Scientist: What is the target?

Colleague: It is the beta subunit of integration host factor, a bacterial DNA-bending protein, here from the candidate phyla.

Scientist: And the site where our three-helix, 79-residue minibinder sits?

Colleague: It spans a hydrophobic surface of helices and strands, plus an extended arm rich in arginine and lysine. All structures and binding outcomes here are predictions, not laboratory measurements.

Scientist: The target sequence is MNLRKEDIVRDIASETGLSMVETKAVVNAFMSKIIEGIRTGKRIELRGFGVFTSRMRKERVARNPKTGKKLNVPACMVPVFKPSKTLRKTVGSKH

The starting binder, our first baseline, is SPYEGMTLEEIAEMLEQARLDANEEAFDEAMRALEYLIENSESPLEKGAGIIVYLVFKEMSEEQFGAIAALEAEDEAEQ

Co-folded model of the target and the binder:
């Protein structure tokens, strides 16, 4: 299965009766708010679901596997998701 | 399925580590595990959370892995 945003938007529009244009705008705006929060080091809490935060991956040297040359891979913010206690307690646990 | 029994917490940790390591193969594997969880979970809450995580991580992964691929391509063109 490949989950695409367009498929999710279509399902939401169908279930709510909203237009595709309106639904896409709302979904895109929601996603943008979460991503911008992560990029700026904020904590984004979705009660009942979990929390998005971020960690810094430091700049490092890697090698191009085809040429063997060193590449300077820049630092970036890495998204982190922690599921809520409610979510972890309710489903997905094997013990 | 190799993904059966994996929790959203475990998958989220795999996604984080794959991005910290800049390991696209590990990231793709974790994303496949997440797809399996979303498809097979009996909990609407877990499905919804999984979908949000999937979309956010997929959107942000293009920044990281695309940039690395561009650096590699630029290096290869200089050879």
């Amino acid at each position: 299965m490949n989950l695409r945003k367009e498929d999710i938007v279509r399902d939401i529009a169908s279930e709510t009766g909203l237009s595709m244009v309106e639904t896409k705008a709302v979904v895109n705006a929601f996603m943008s708010k979460i991503i911008e929060g992560i990029r700026t080091g904020k904590r984004i809490e979705l009660r009942g679901f979990g929390v998005f935060t971020s960690r810094m991956r430091k700049e490092r040297v890697a090698r191009n596997p085809k040429t063997g040359k060193k590449l300077n891979v820049p630092a970036c913010m890495v998204p982190v998701f922690k599921p809520s206690k409610t979510l972890r307690k309710t489903v997905g646990s094997k013990h | 399925s190799p993904y059966e029994g994996m929790t959203l917490e475990e998958i989220a940790e795999m996604l984080e580590q794959a991005r910290l390591d800049a390991n696209e193969e590990a990231f793709d594997e974790a994303m496949r595990a997440l797809e399996y969880l979303i498809e097979n979970s009996e909990s609407p809450l877990e499905k919804g959370a999984g979908i949000i995580v999937y979309l956010v991580f997929k959107e942000m992964s293009e920044e990281q892995f695309g940039a690395i691929a561009a650096l590699e391509a630029e290096d290869e063109a200089e050879q």

The first step changes binder L to E at position 20 and D to E at position 75. What happens?

Colleague: The pair is computed to be unfavorable. In helix 1, L20 lies against target R55, R57 and V78, whereas E20 makes backbone hydrogen bonds to R57 and R60 instead. In helix 3, D75 hydrogen-bonds to target N64 and T67, but the longer E75 only grazes K70 and L71. Either loss could be responsible.

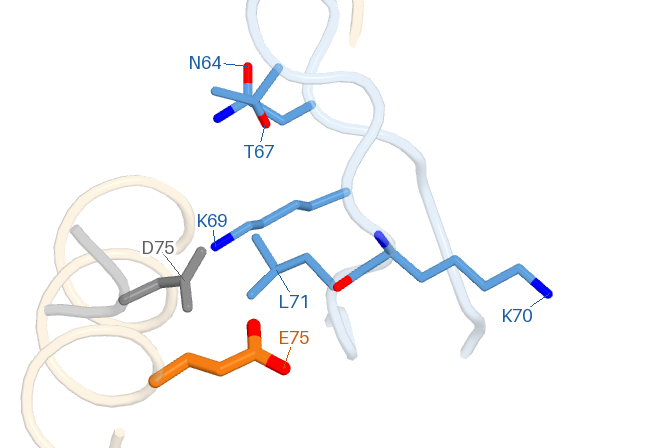
D to E at binder position 75 near target N64, T67, K69, K70 and L71, with the old side chain gray, the new one orange and target residues blue. Each close-up shows one of several predicted models, with close polar atoms joined by dashes; a bond that most other predictions lack is treated as absent in the text.

Scientist: What about A to D at position 22?

Colleague: That is computed to be strongly unfavorable. A22, in a binder loop, just brushes target R57 and R60, and with D22 the complex cannot be placed reliably. An acid seems a natural partner for arginines, so the contacts leave this unexplained.

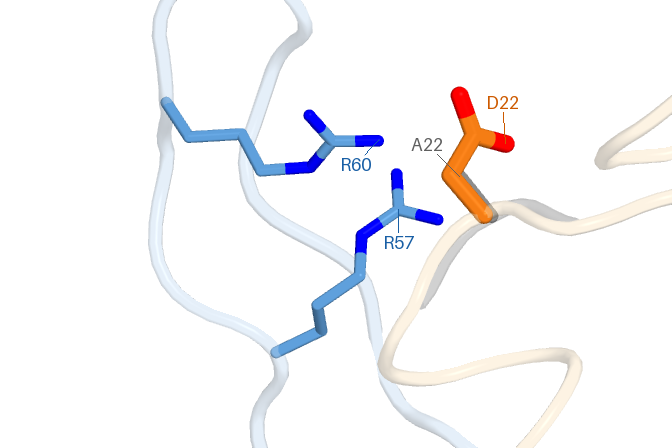
A to D at position 22, overlaid on the baseline pose, near target R57 and R60.

Scientist: Next are K to M at position 58 and E to V at position 59.

Colleague: Together they are computed to be very unfavorable, leaving no dependable binding arrangement. Binder K58 has no consistent target contact, while E59 rests on target I35. Both changes remove charge from helix 3, and I cannot separate their effects.

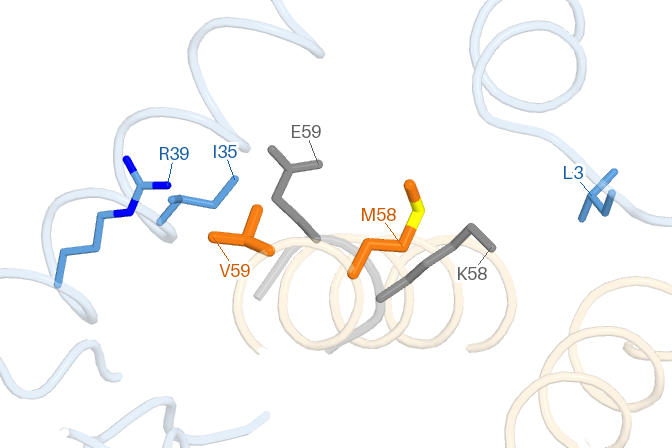
K to M at position 58 and E to V at position 59, with target L3, I35 and R39.

Scientist: How does Q to L at position 64 fare?

Colleague: It is computed to be sharply unfavorable. Binder Q64, in helix 3, lies against target R57 and C76, but leucine finds no stable partner. Further along, binder E72 and D75 lose hydrogen bonds to target N64, and D75 also lets go of T67. The polar glutamine may help hold the helix against the arm.

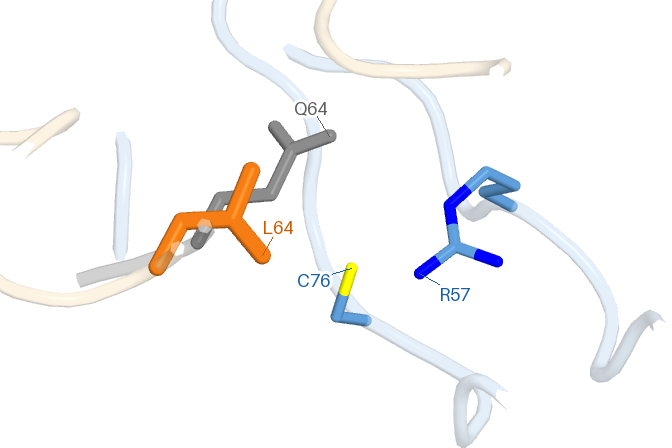
Q to L at position 64, with target R57 and C76.

Scientist: And V to M at position 53?

Colleague: The change is computed to be unfavorable. Both side chains reach target F81 from helix 3, but with methionine, binder L8 loses its own contact with that ring. The longer side chain perhaps crowds a spot the two helices share.

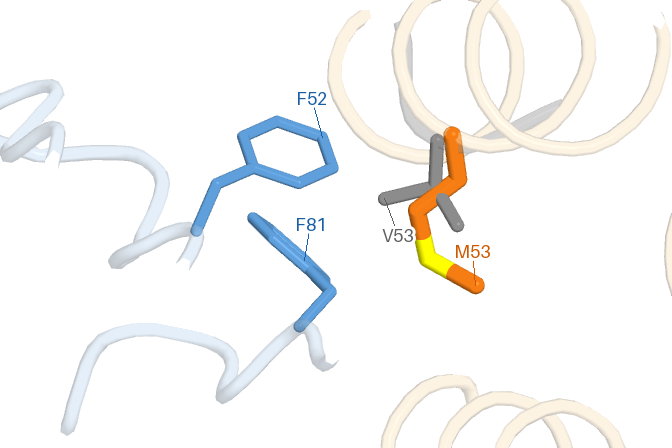
V to M at position 53, with target F52 and F81.

Scientist: Suppose we combine V to M at position 56 with K to L at position 58.

Colleague: That combination is computed to be highly unfavorable, and the binder's placement becomes uncertain. V56 nestles among target M31, I34 and F52, where methionine may be too large. But K58, despite lacking a regular target partner, is replaced too and could be the cause.

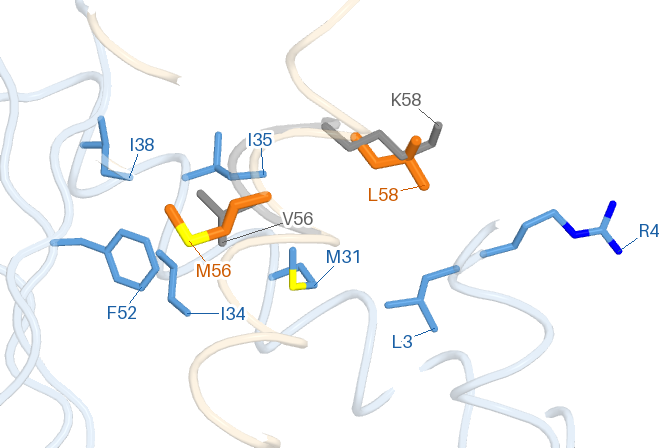
V to M at position 56 and K to L at position 58, overlaid on the baseline pose, with target residues including M31, I34 and F52.

Scientist: What does A to G at position 22 do?

Colleague: Glycine is computed to be strongly unfavorable, again without a trustworthy complex. Alanine's faint contact with target R57 and R60 hardly accounts for that. Glycine might loosen the loop, though that would not explain the aspartate result.

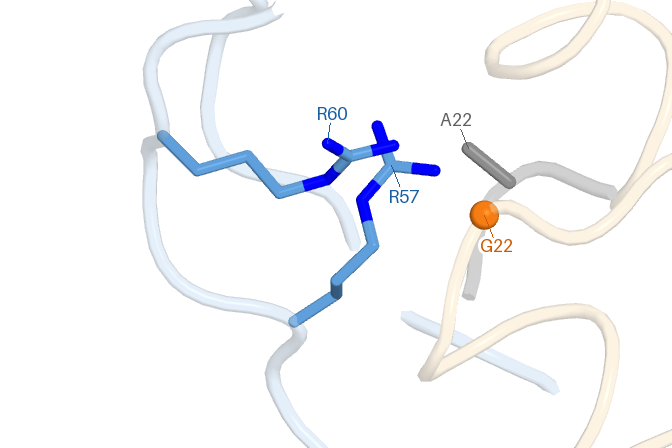
A to G at position 22, overlaid on the baseline pose, near target R57 and R60.

Scientist: Then comes E to T at position 16.

Colleague: This is computed to be favorable, and T16 enters the baseline. In helix 1, E16 forms a salt bridge with target R55 and touches V80. Threonine gives those up and hydrogen-bonds to the backbone of target P79. A short hydroxyl side chain seems to suit this strand better than a long, flexible acid.

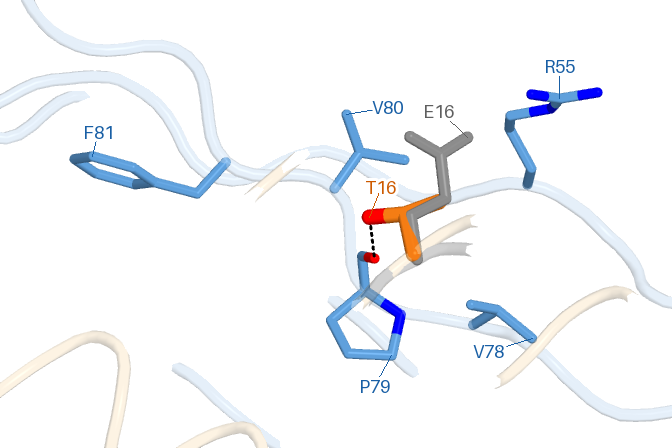
E to T at position 16, with target R55, V78, P79, V80 and F81.

Scientist: On that baseline, what about L to K at position 8 and K to Y at position 58?

Colleague: They are computed to be very unfavorable, with no credible placement. Binder L8 covers target F81, an awkward neighbor for a charge, while K58 only skims target N2 and L3. Still, all three pairs that replace K58 fare badly, so I cannot blame position 8 alone.

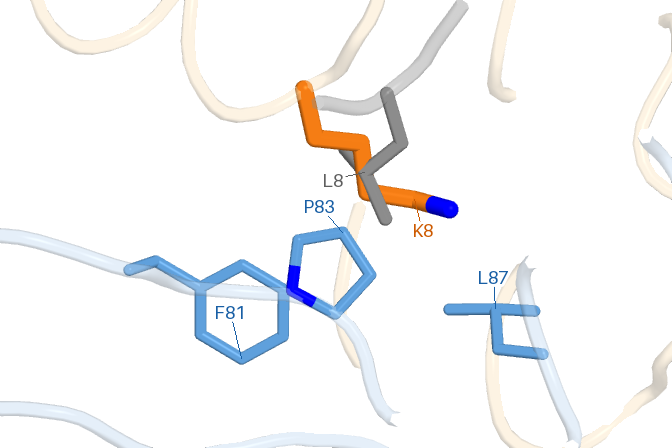
L to K at position 8, overlaid on the baseline pose, with target F81, P83 and L87.

Scientist: How about D to H at position 75?

Colleague: It is computed to be neutral, so D75 stays. Aspartate hydrogen-bonds to target N64 and T67 and forms a salt bridge with K69, whereas histidine merely leans on K69. Binder E72 and E76 lose hydrogen bonds to N64 too. Those losses cost surprisingly little, suggesting this network is not essential.

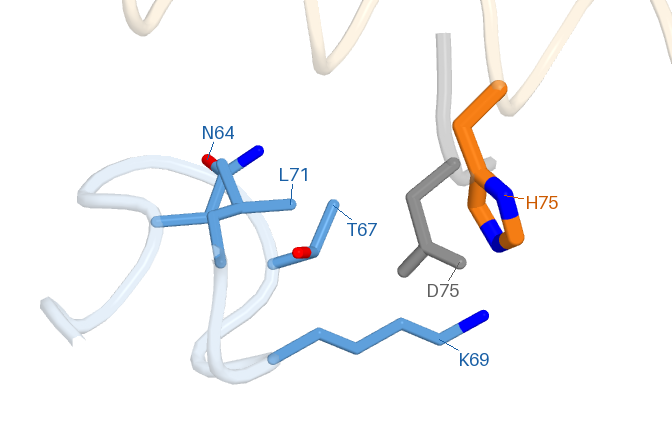
D to H at position 75, with target N64, T67, K69 and L71.

Scientist: Take I to L at position 52 with Q to I at position 79.

Colleague: The two are computed to be about even with the baseline and are not kept. In helix 3, I52 touches target L46, F49 and F52, while leucine keeps F52 and turns toward F30 and I34. At the binder's tip, isoleucine loses the contact Q79 has with target T67. Hydrogen bonds appear at target R57 and M77 and disappear at N64, so gains and losses may cancel.

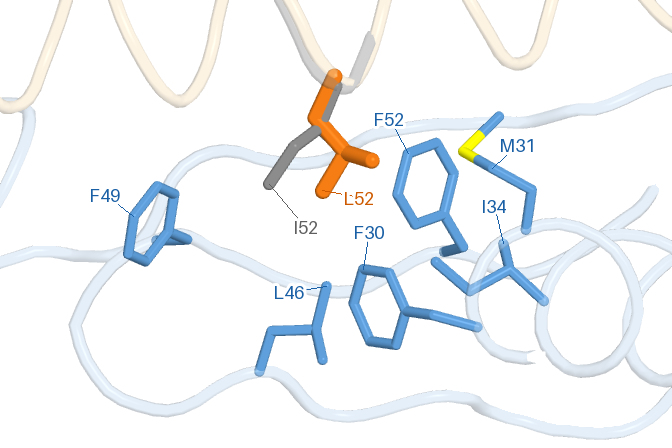
I to L at position 52, with target F30, I34, L46, F49 and F52.

Scientist: What of E to R at position 46 and E to Y at position 72?

Colleague: Their joint effect is computed to be neutral, and the baseline stands. At the start of helix 3, E46 touches target V91, whereas arginine hydrogen-bonds to the backbone of K89. Y72 keeps the glutamate's contacts with target N64 and L71 and adds P65. Its hydrogen bond to N64 uses the binder's backbone, which probably explains why it survives the swap.

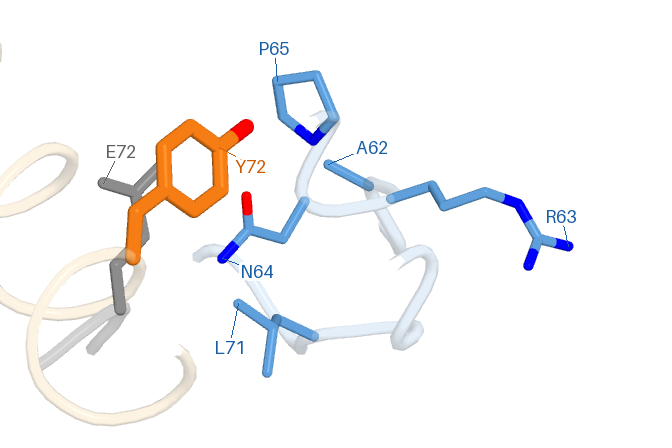
E to Y at position 72, with target A62, R63, N64, P65 and L71.

Scientist: And E to D at position 9?

Colleague: Shortening this helix 1 acid is computed to be neither favorable nor unfavorable. Both versions rest on target P83. Binder L8 gains contact with P83, and R19 a backbone hydrogen bond to target R57, without evident benefit, so E9 remains.

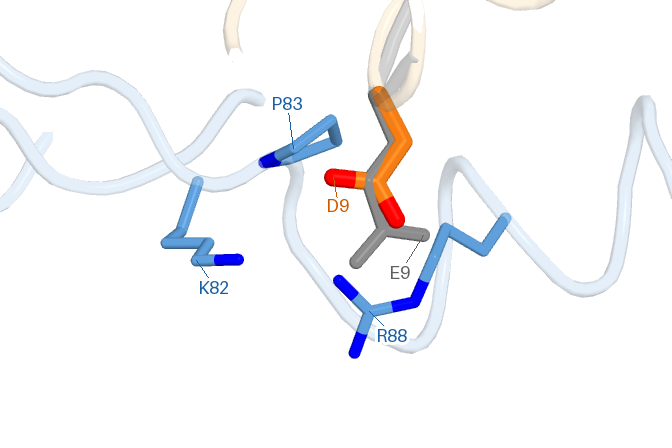
E to D at position 9, with target K82, P83 and R88.

Scientist: What happens with L to M at position 20?

Colleague: Methionine is computed to be essentially equivalent, so leucine stays. It preserves the packing against target R55, R57 and V78 and adds a backbone hydrogen bond to R60. Either nonpolar side chain can apparently lie along the arginines' hydrocarbon stems.

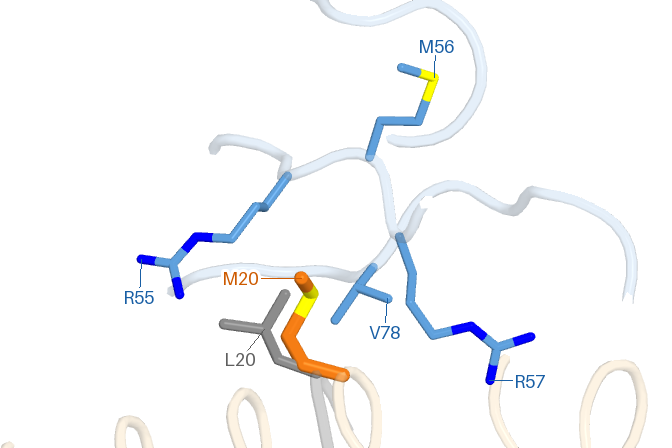
L to M at position 20, with target R55, M56, R57 and V78.

Scientist: And L to R at position 20?

Colleague: Arginine is computed to be unfavorable. It retains only target V78, losing R55 and R57, and binder E72 and D75 shed hydrogen bonds to the arm. Charge repulsion is plausible, but glutamate also loses this packing in the first step, so the broader preference seems to be for a nonpolar residue.

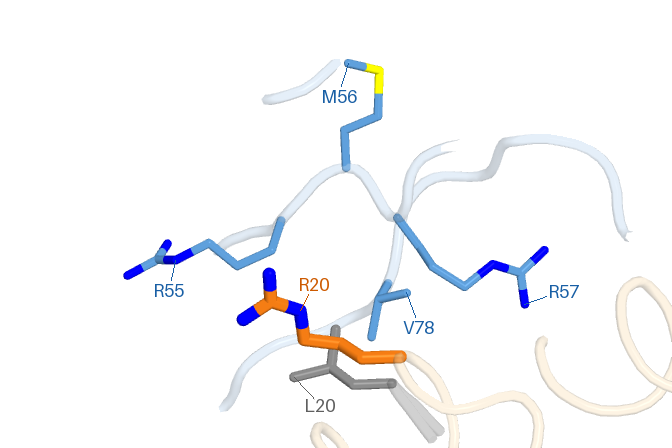
L to R at position 20, with target R55, M56, R57 and V78.

Scientist: How does L to A at position 45 turn out?

Colleague: It is computed to be roughly neutral and is not adopted. L45, early in helix 3, presses against target F49 and L87, which alanine scarcely reaches. Binder I52 also loses F49, while L8 gains P83. This edge of the hydrophobic surface appears forgiving.

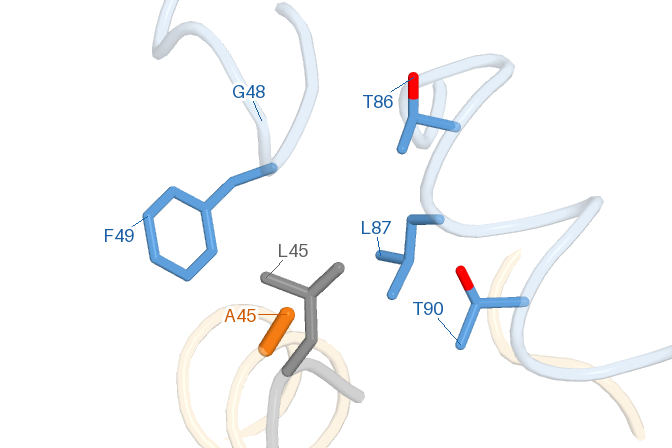
L to A at position 45, with target G48, F49, T86, L87 and T90.

Scientist: Now we have A to D at position 22 together with I to L at position 52.

Colleague: This pair is computed to be favorable, and both join the baseline. Where alanine makes only glancing contact, D22 forms salt bridges with target R57 and R60. L52 again trades target L46 and F49 for F30 and I34 while holding F52.

Yet D22 alone fares very badly before T16 is present, and L52 paired with I79 is neutral. The salt bridges may form only when T16, L52 or both help seat the binder, so neither change gets sole credit.

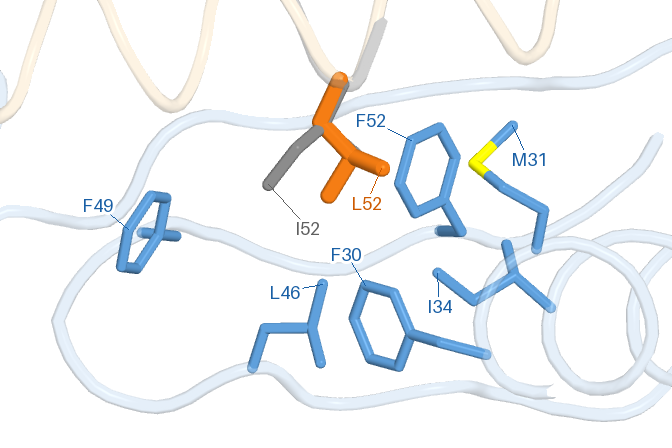
I to L at position 52, with target F30, M31, I34, L46, F49 and F52.

Scientist: What about L to A at position 45 plus G to A at position 48?

Colleague: The result is computed to be neutral, so neither is carried forward. A45 again largely withdraws from target F49 and L87, while the methyl of binder A48 meets F49, which glycine hardly reaches. Binder E9 loses a salt bridge to target K82. Since A45 alone is neutral on the earlier baseline, there is no clear sign that A48 compensates for anything.

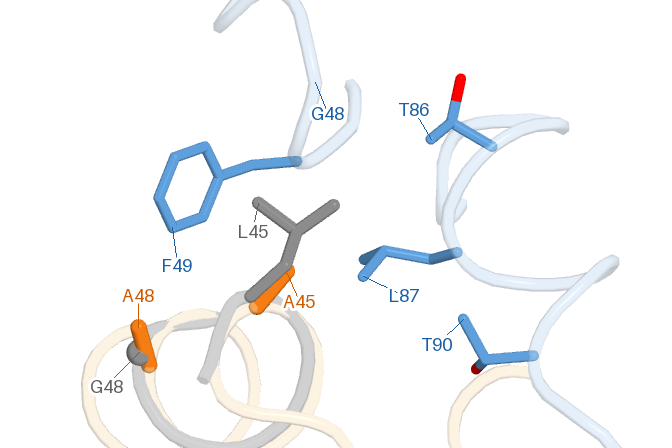
L to A at position 45 and G to A at position 48, with target G48, F49, T86, L87 and T90.

Scientist: Which design is best overall?

Colleague: It is the one carrying T16, D22 and L52, computed to be far more favorable than the start, with a confidently predicted interface.

Its sequence is SPYEGMTLEEIAEMLTQARLDDNEEAFDEAMRALEYLIENSESPLEKGAGILVYLVFKEMSEEQFGAIAALEAEDEAEQ

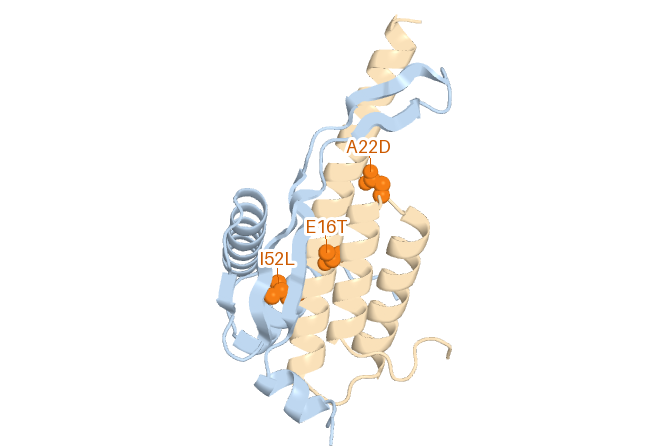
The whole final complex, with the target pale blue, the binder pale orange and side chains that differ from the start as orange spheres.

Scientist: So what does this target want from a binder?

Colleague: The predictions favor a closely fitted hydrophobic center. Binder L52 and V56 meet target F52, while L8 and a compact V53 share F81. Binder L55, F57 and M60 extend that surface, though no step tests them.

Around it, they favor a short hydroxyl side chain at binder position 16 for the backbone of target P79, leucine or methionine at 20, and glutamine at 64. Aspartate at 22 pairs with target R57 and R60, but is favored only alongside T16 and L52. Positions 9, 45, 46, 72 and 75 tolerate some variation without gain.

They argue against arginine at 20, glycine at 22, methionine at 53 and leucine at 64. Charge at 8, glutamate at 20 or 75, extra bulk at 56, valine at 59 and replacing K58 also deserve caution, although that evidence comes only from paired changes.